The target is a flavin reductase family protein from Rhodococcus sp. D2-41: MDTPMVVVTAASGGTAAGCLVEFSAQVSMDPLRYLVAISPANATFRVACAADRIAVHTLGRDQLALARLFGEHTGDEIDKFDHCAWSRVGGVPVLDAAPSWFVGRVLQQWPLGDHVGFLLGFLRGSVDGASVGGSAAALTSSGVEGLSAGHDA

The starting binder is a nanobody, numbered sequentially along its chain: QVQLVESGGGLVQPGGSLRLSCAASGFTSSIKNMAWFRQAPGKEREGVSWLSIQINYTTYVDSVKDRFTISRHNANNTVYLQMNMLKPEDTAIYYCAASNLNRFTTKASDYQYWGQGTQVTVSS

Folding the sequences together gives this model.
Amino acid sequence: MDTPMVVVTAASGGTAAGCLVEFSAQVSMDPLRYLVAISPANATFRVACAADRIAVHTLGRDQLALARLFGEHTGDEIDKFDHCAWSRVGGVPVLDAAPSWFVGRVLQQWPLGDHVGFLLGFLRGSVDGASVGGSAAALTSSGVEGLSAGHDA
Amino acid sequence: QVQLVESGGGLVQPGGSLRLSCAASGFTSSIKNMAWFRQAPGKEREGVSWLSIQINYTTYVDSVKDRFTISRHNANNTVYLQMNMLKPEDTAIYYCAASNLNRFTTKASDYQYWGQGTQVTVSS
Repeated sequence: MDTPMVVVTAASGGTAAGCLVEFSAQVSMDPLRYLVAISPANATFRVACAADRIAVHTLGRDQLALARLFGEHTGDEIDKFDHCAWSRVGGVPVLDAAPSWFVGRVLQQWPLGDHVGFLLGFLRGSVDGASVGGSAAALTSSGVEGLSAGHDA
Repeated sequence: QVQLVESGGGLVQPGGSLRLSCAASGFTSSIKNMAWFRQAPGKEREGVSWLSIQINYTTYVDSVKDRFTISRHNANNTVYLQMNMLKPEDTAIYYCAASNLNRFTTKASDYQYWGQGTQVTVSS
């Protein structure tokens, strides 16, 4: 079974960061809540901890190069945001090529073992290029299925 | 409520070390974050170091990175700031602060509890 590729991005203190995450899921329909797990060993963790907002992107199977940029080319010598197109949404870098993404407000954090969980409240997003606003949370309570590019099950 | 008491300040020569302590008492089970802030004469208060109790995460302002270490001993509800390679610009009153917010934060406005401060002076 193929696992969807998920990339998180954040910005704080003039620094942007992002990484591929292994563990994420929608965890509430009403209100819409999403959980992402980020390792403290990942360079993105420090930026995410200082950020009020995090963007979550689901990538398709044909975007392996973008997934590798955020998963494999995480070395200190590479600025990932010089190697992809992105736009700032609510102060958070959002990857232009992602077919589905949303910006979430960080509500709470938990230790989960070797990862820390970040609970996100939905603010706005895009599904296949269609914008989804805050009031669309009721419209998108079933609409996690509408992020079809990231959920290949 | 929560009370915080700092100790360990003093006069030290450049290059020297000090260890600050912050003892917390009262309803300490509500504390989720602890931090050190400092205020130099004529300057605004600035953050120095932060610790999340919930996720066991620490971070530092760039000017003290690799010289200062924040730590916590669970058994006695005490947070420490080990300050090495001290410089004259580290001269300030150092304040311990605590927050009951359920997420990590570096913003001073998110800290509800503050100690009285302890003076650190770095001079020849």

Every structure and outcome here comes from computer prediction, and none has been confirmed by experiment.

The first round changes the binder's leucine 101 to glutamate and threonine 106 to phenylalanine, both in the CDR3 loop and neither in steady contact with the target. With these replacements, the predicted association seems to hold, and the starting design remains the running best. Phe106 rests against the target's Arg46 and Ala50, while the binder's Tyr57 trades contact with Cys49 for Pro40. Added contact does not necessarily bring added benefit.

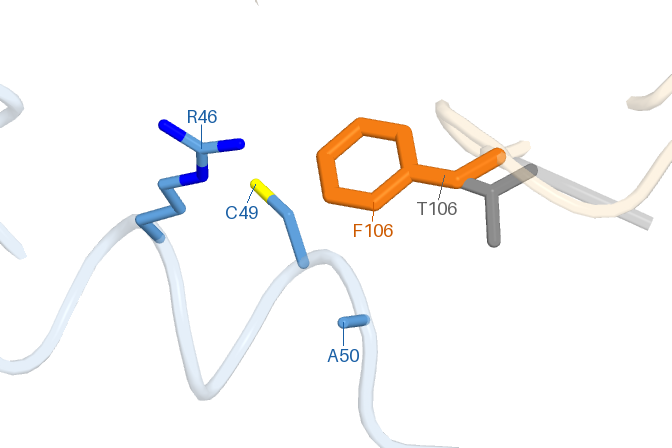
Threonine 106 to phenylalanine near the target's Arg46, Cys49 and Ala50, with the old side chain gray, the new one orange and target residues blue. The close-ups each come from a single predicted structure, whose polar contacts are dashed; the discussion ignores those that don't recur across predictions.

Round two changes the binder's isoleucine 55 to tryptophan, asparagine 102 to glutamine and phenylalanine 104 to tyrosine. Ile55, in CDR2, lies against the target's Gln109, Trp110 and Val116. In CDR3, Asn102 touches Gln108, and Phe104 meets Cys49 while its backbone hydrogen-bonds to Gln109. The set is a predicted loss for binding and is dropped. No reliable pose emerges, but all three side chains grow, so crowding is plausible.

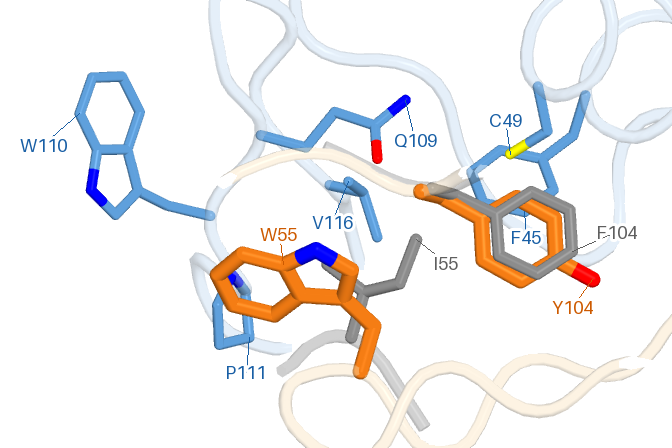
Isoleucine 55 to tryptophan and phenylalanine 104 to tyrosine, overlaid on the earlier pose near the target's Cys49, Gln109 and Trp110.

Round three takes the binder's isoleucine 55 to proline, arginine 103 to lysine and phenylalanine 104 to methionine. Between the two hydrophobic residues' contact sites, Arg103 rests on the target's Val106, and it also forms a salt bridge with Asp52. Relative to the running best, this variant is predicted to bind far worse. Its placement is uncertain. Lysine keeps the charge but lacks arginine's broad hydrogen-bonding tip, and proline may distort CDR2.

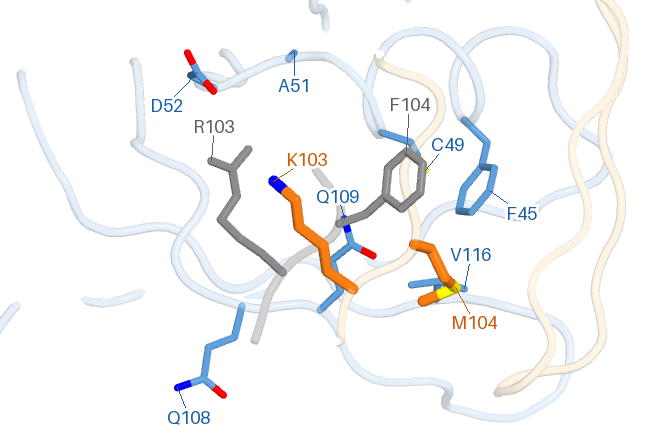
Arginine 103 to lysine and phenylalanine 104 to methionine near the target's Cys49, Asp52 and Gln109.

Round four changes the binder's tyrosine 57 to leucine, arginine 103 to glutamine and phenylalanine 104 to asparagine. Tyr57, in CDR2, leans on Phe45 and Cys49 in a target helix. With these replacements, the modelled association deteriorates sharply. There is no dependable pose to inspect, though glutamine cannot form Arg103's salt bridge, and two aromatic rings are gone.

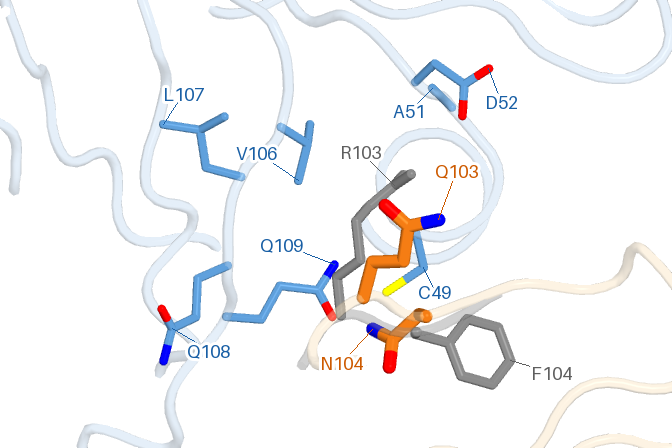
Arginine 103 to glutamine and phenylalanine 104 to asparagine, overlaid on the earlier pose near the target's Cys49, Asp52 and Val106.

Round five returns to the binder residues facing that helix and Asp52, changing tyrosine 57 to glutamine, arginine 103 to asparagine and phenylalanine 104 to glycine. The combination is a large predicted loss for binding. The binder again finds no convincing position, perhaps because it gives up charge and hydrophobic surface together.

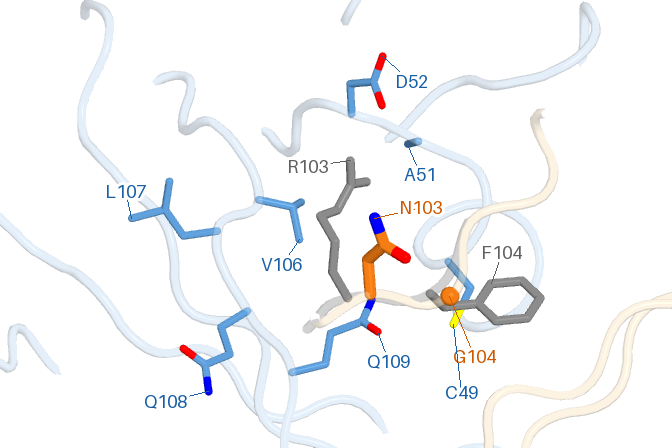
Arginine 103 to asparagine and phenylalanine 104 to glycine, overlaid on the earlier pose near the target's Cys49, Asp52 and Gln109.

Round six changes the binder's asparagine 56 to glycine, in CDR2, and threonine 106 to leucine. Neither original residue touches the target consistently. Relative to the running best, the pair probably binds about the same in the model, and it is not kept. Gly56 stays clear, while Leu106 reaches the target's Ala50. As in round one, hydrophobic contact at 106 appears to add little.

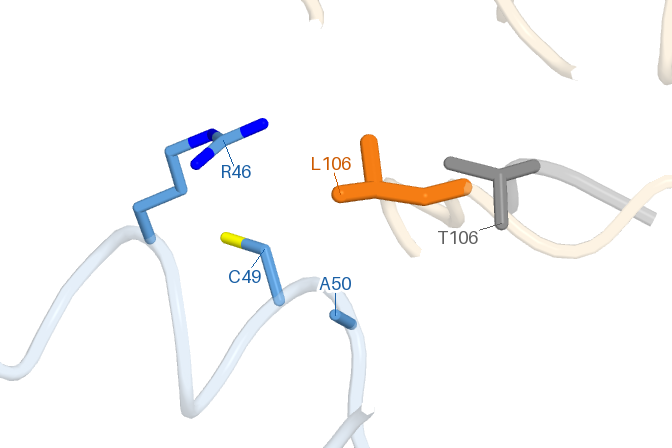
Threonine 106 to leucine near the target's Arg46, Cys49 and Ala50.

Round seven takes the binder's asparagine 102, which touches the target's Gln108, to proline, and threonine 106, which has no regular partner, to glutamine. With this pair, the predicted association seems to improve, giving a new running best. Pro102 keeps the Gln108 contact and gains a backbone-to-backbone hydrogen bond with Gln109. Gln106 only grazes Ala50, and the binder's Gln54 now hydrogen-bonds to the Gln109 backbone. Proline may steady CDR3 against the target strand, although the two replacements' effects cannot be separated.

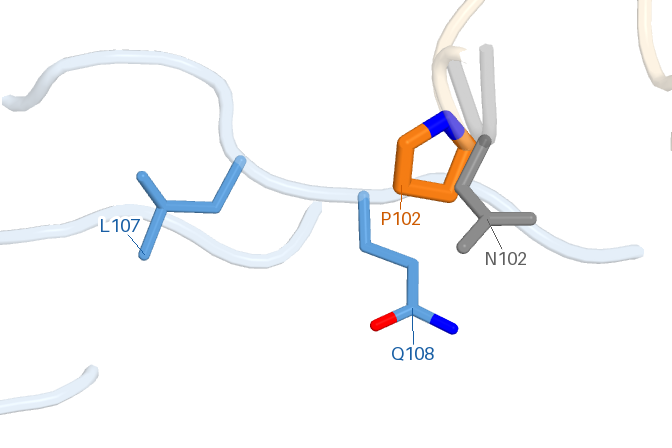
Asparagine 102 to proline beside the target's Leu107 and Gln108.

Round eight changes the binder's glutamine 54 to threonine, phenylalanine 104 to threonine and alanine 108 to glutamate. Gln54 in CDR2 and Phe104 both hydrogen-bond to the target's Gln109, Phe104 also touches Cys49, and Ala108 in CDR3 has no steady contact. The trio is a predicted gain for binding and is carried forward.

Thr104 keeps the old contacts and adds hydrogen bonds to Gln109 and the backbone of Cys49. Thr54 merely brushes Gln109 and Pro111, and Glu108 makes no lasting contact. The binder's Gln106 settles onto Ala50, while its Asp110 comes near the like-charged Asp52 of the target. A small hydroxyl-bearing residue linking helix and strand is a likely explanation, though Thr104 is not tested alone.

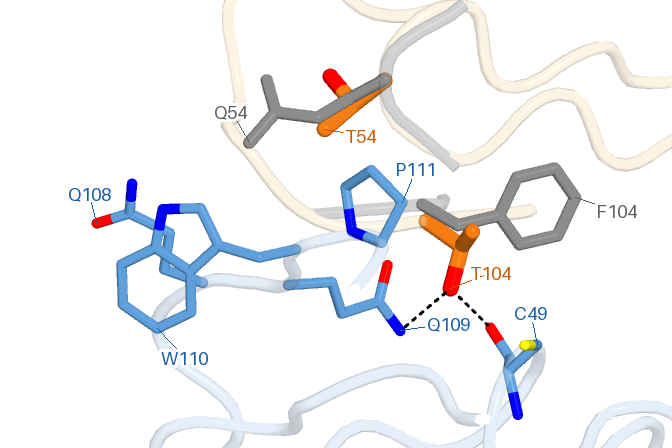
Phenylalanine 104 to threonine and glutamine 54 to threonine near the target's Cys49, Gln109 and Pro111.

Round nine changes the binder's isoleucine 55 to lysine, proline 102 to phenylalanine and lysine 107 to arginine. The first two lie along the target strand, and Lys107 in CDR3 forms a salt bridge with Asp52. Relative to the running best, the variant is expected to bind far worse. No trustworthy pose results. Arginine preserves the charge at 107, so a charge pushed against the target's Trp110 and Val116, or the lost proline, seems more suspect.

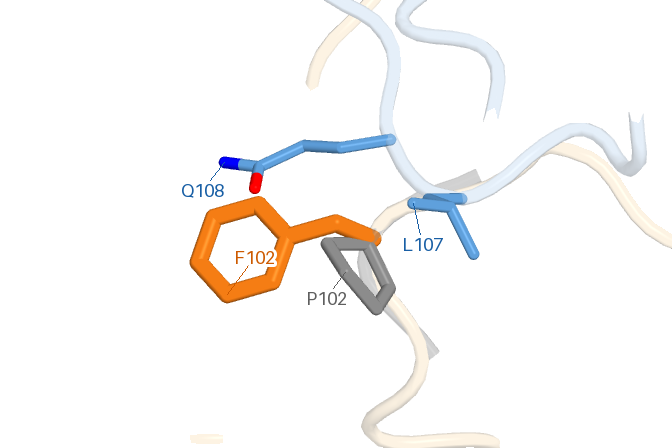
Proline 102 to phenylalanine, overlaid on the earlier pose beside the target's Leu107 and Gln108.

Round ten takes the binder's isoleucine 55 to methionine, proline 102 back to asparagine and threonine 104 back to phenylalanine. All three touch the target's Gln109. With these replacements, the computed association deteriorates greatly. Met55 reaches Phe45 but loses Trp110, and Phe104 lacks threonine's extra hydrogen bonds, either of which could matter. Asn102 retains the backbone bond to Gln109, so that bond does not require proline.

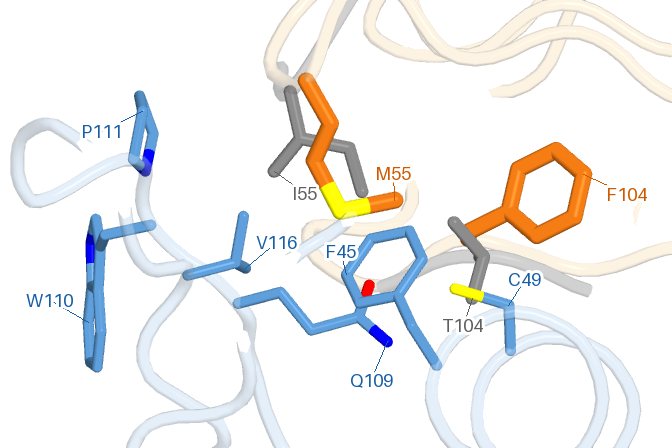
Isoleucine 55 to methionine and threonine 104 to phenylalanine near the target's Phe45, Cys49, Gln109 and Trp110.

Round eleven stays within the binder's CDR2, changing isoleucine 55 to leucine and tyrosine 57 to lysine. Between them, the originals cover the target's Phe45, Cys49, Gln109, Trp110 and Val116. The pair is a heavy predicted loss for binding. Leu55 misses Trp110, Lys57 makes no steady contact, and the binder's Arg103 slips off Leu107. This largely hydrophobic patch seems to need the right shape as well as nonpolar side chains.

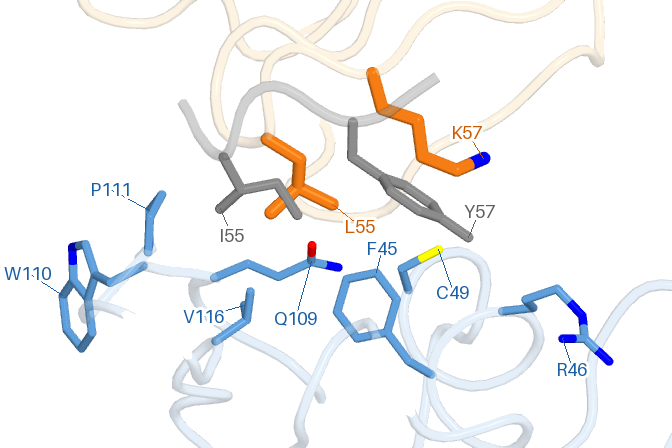
Isoleucine 55 to leucine and tyrosine 57 to lysine near the target's Phe45, Cys49, Trp110 and Val116.

Round twelve changes the binder's threonine 54 to leucine, isoleucine 55 to methionine and threonine 104 to phenylalanine. Thr54 only skims the target strand, which the other two engage closely. Relative to the running best, this variant probably binds far worse in the model. Leu54 picks up the target's Trp110 and Pro111, but Met55 loses Trp110, Phe104 forfeits threonine's extra bonds, and the binder's Gln106 leaves Ala50. The new packing apparently cannot compensate.

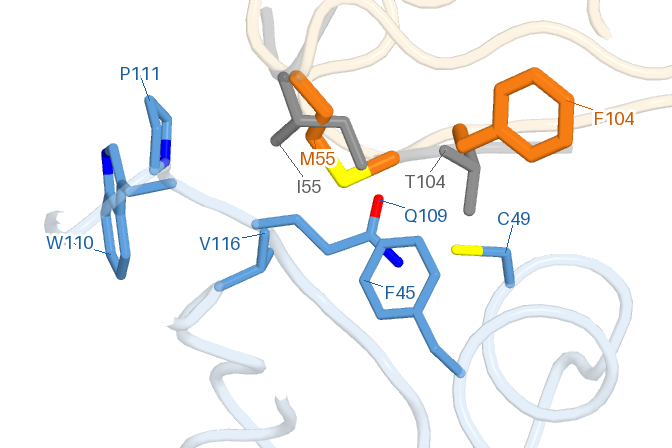
Isoleucine 55 to methionine and threonine 104 to phenylalanine near the target's Cys49, Gln109, Trp110 and Val116.

Round thirteen takes the binder's isoleucine 55 to tryptophan, tyrosine 57 to valine and threonine 104 to serine, all residues that contact the target's Cys49 or Gln109. With this set, the predicted association deteriorates steeply. The pose is unresolved. Serine keeps a hydroxyl, so the reshaped CDR2 may be the larger problem.

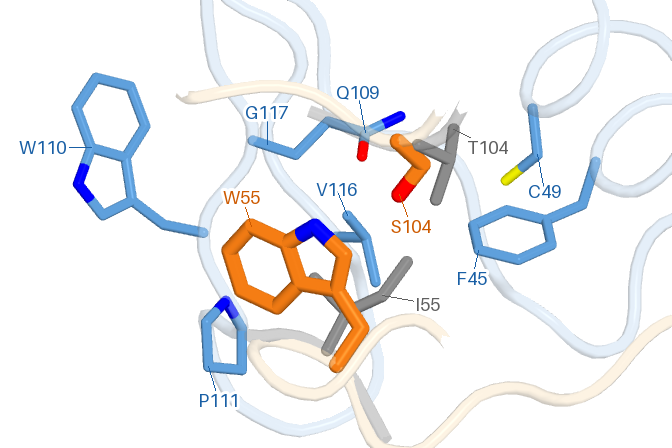
Isoleucine 55 to tryptophan and threonine 104 to serine, overlaid on the earlier pose near the target's Cys49, Gln109 and Trp110.

Round fourteen changes the binder's tyrosine 57 to glycine, threonine 104 to isoleucine and lysine 107 to glutamate. The first two meet the target's Cys49, and the third pairs with Asp52. The combination is a major predicted loss for binding, with no credible pose. It removes a ring and a hydroxyl from the Cys49 site and puts a negative charge where it would probably repel Asp52.

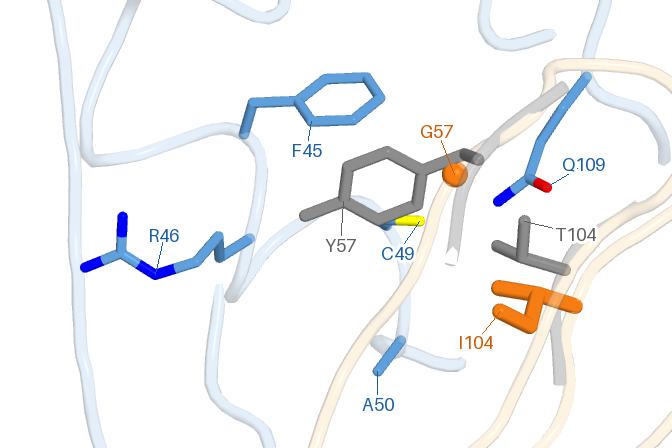
Threonine 104 to isoleucine and tyrosine 57 to glycine near the target's Phe45, Cys49 and Gln109.

Round fifteen changes the binder's tyrosine 57 to alanine, proline 102 to phenylalanine and threonine 104 to phenylalanine. The originals touch the target's Phe45, Cys49, Gln108 and Gln109. Relative to the running best, the variant is predicted to bind far worse. Ala57 keeps Cys49 but loses Phe45, and both phenylalanines retain backbone bonds to Gln109. The binder's Arg103 loses Gln108 and Gln109, and Lys107 loses its salt bridge, suggesting that CDR3 sits less snugly.

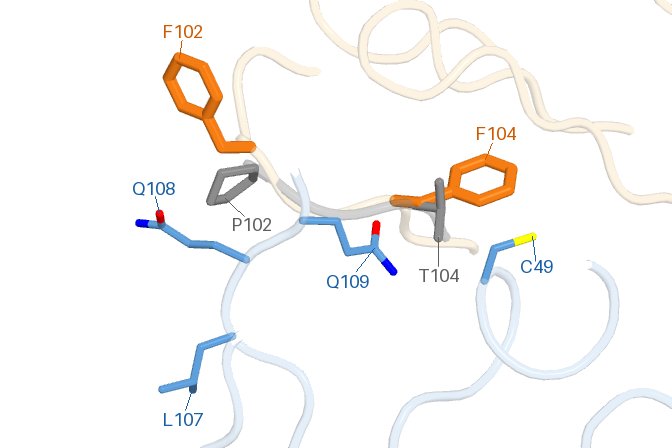
Threonine 104 to phenylalanine and proline 102 to phenylalanine near the target's Cys49, Gln108 and Gln109.

Round sixteen changes the binder's lysine 32 to asparagine and methionine 34 to tyrosine in CDR1, and asparagine 100 to glutamate in CDR3. None is in regular contact with the target. With these replacements, the modelled association seems to improve, and all three are kept. The new residues make no steady contact either, so the contacts do not explain the gain.

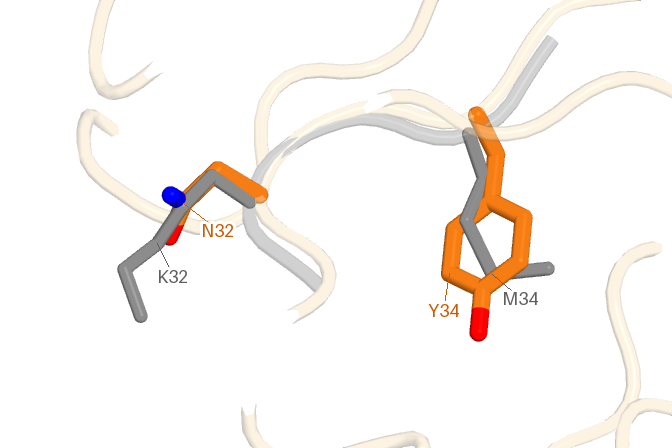
Lysine 32 to asparagine and methionine 34 to tyrosine, with no target residue close enough to draw.

The best design overall combines the replacements from rounds seven, eight and sixteen. It has a confidently modelled interface and is predicted to bind far better than the starting nanobody.

Its sequence is: QVQLVESGGGLVQPGGSLRLSCAASGFTSSINNYAWFRQAPGKEREGVSWLSITINYTTYVDSVKDRFTISRHNANNTVYLQMNMLKPEDTAIYYCAASELPRTTQKESDYQYWGQGTQVTVSS

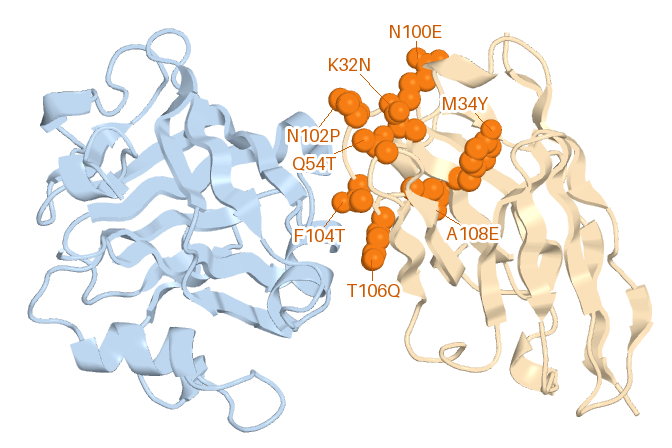
The final complex, with the target pale blue, the binder pale orange and side chains that differ from the start shown as orange spheres.

Against this target, the predictions favor branched, hydrophobic isoleucine at binder position 55, against the target's Gln109, Trp110 and Val116, and aromatic tyrosine at 57, against Phe45 and Cys49. In the binder's CDR3, they favor proline at 102 along the target strand and a small hydrogen-bonding threonine at 104 between the target's Cys49 and Gln109. Positive charge at 103 and 107 meets the target's Asp52, with Arg103 also lying along Val106 through Gln109. Binder position 106 is more forgiving.

Because replacements always come in groups, these preferences are inferences. The predictions argue against reshaping the binder's Ile55, removing the ring at 57, returning to a bulky hydrophobic residue at 104, or giving up the positive charges that face the target's Asp52.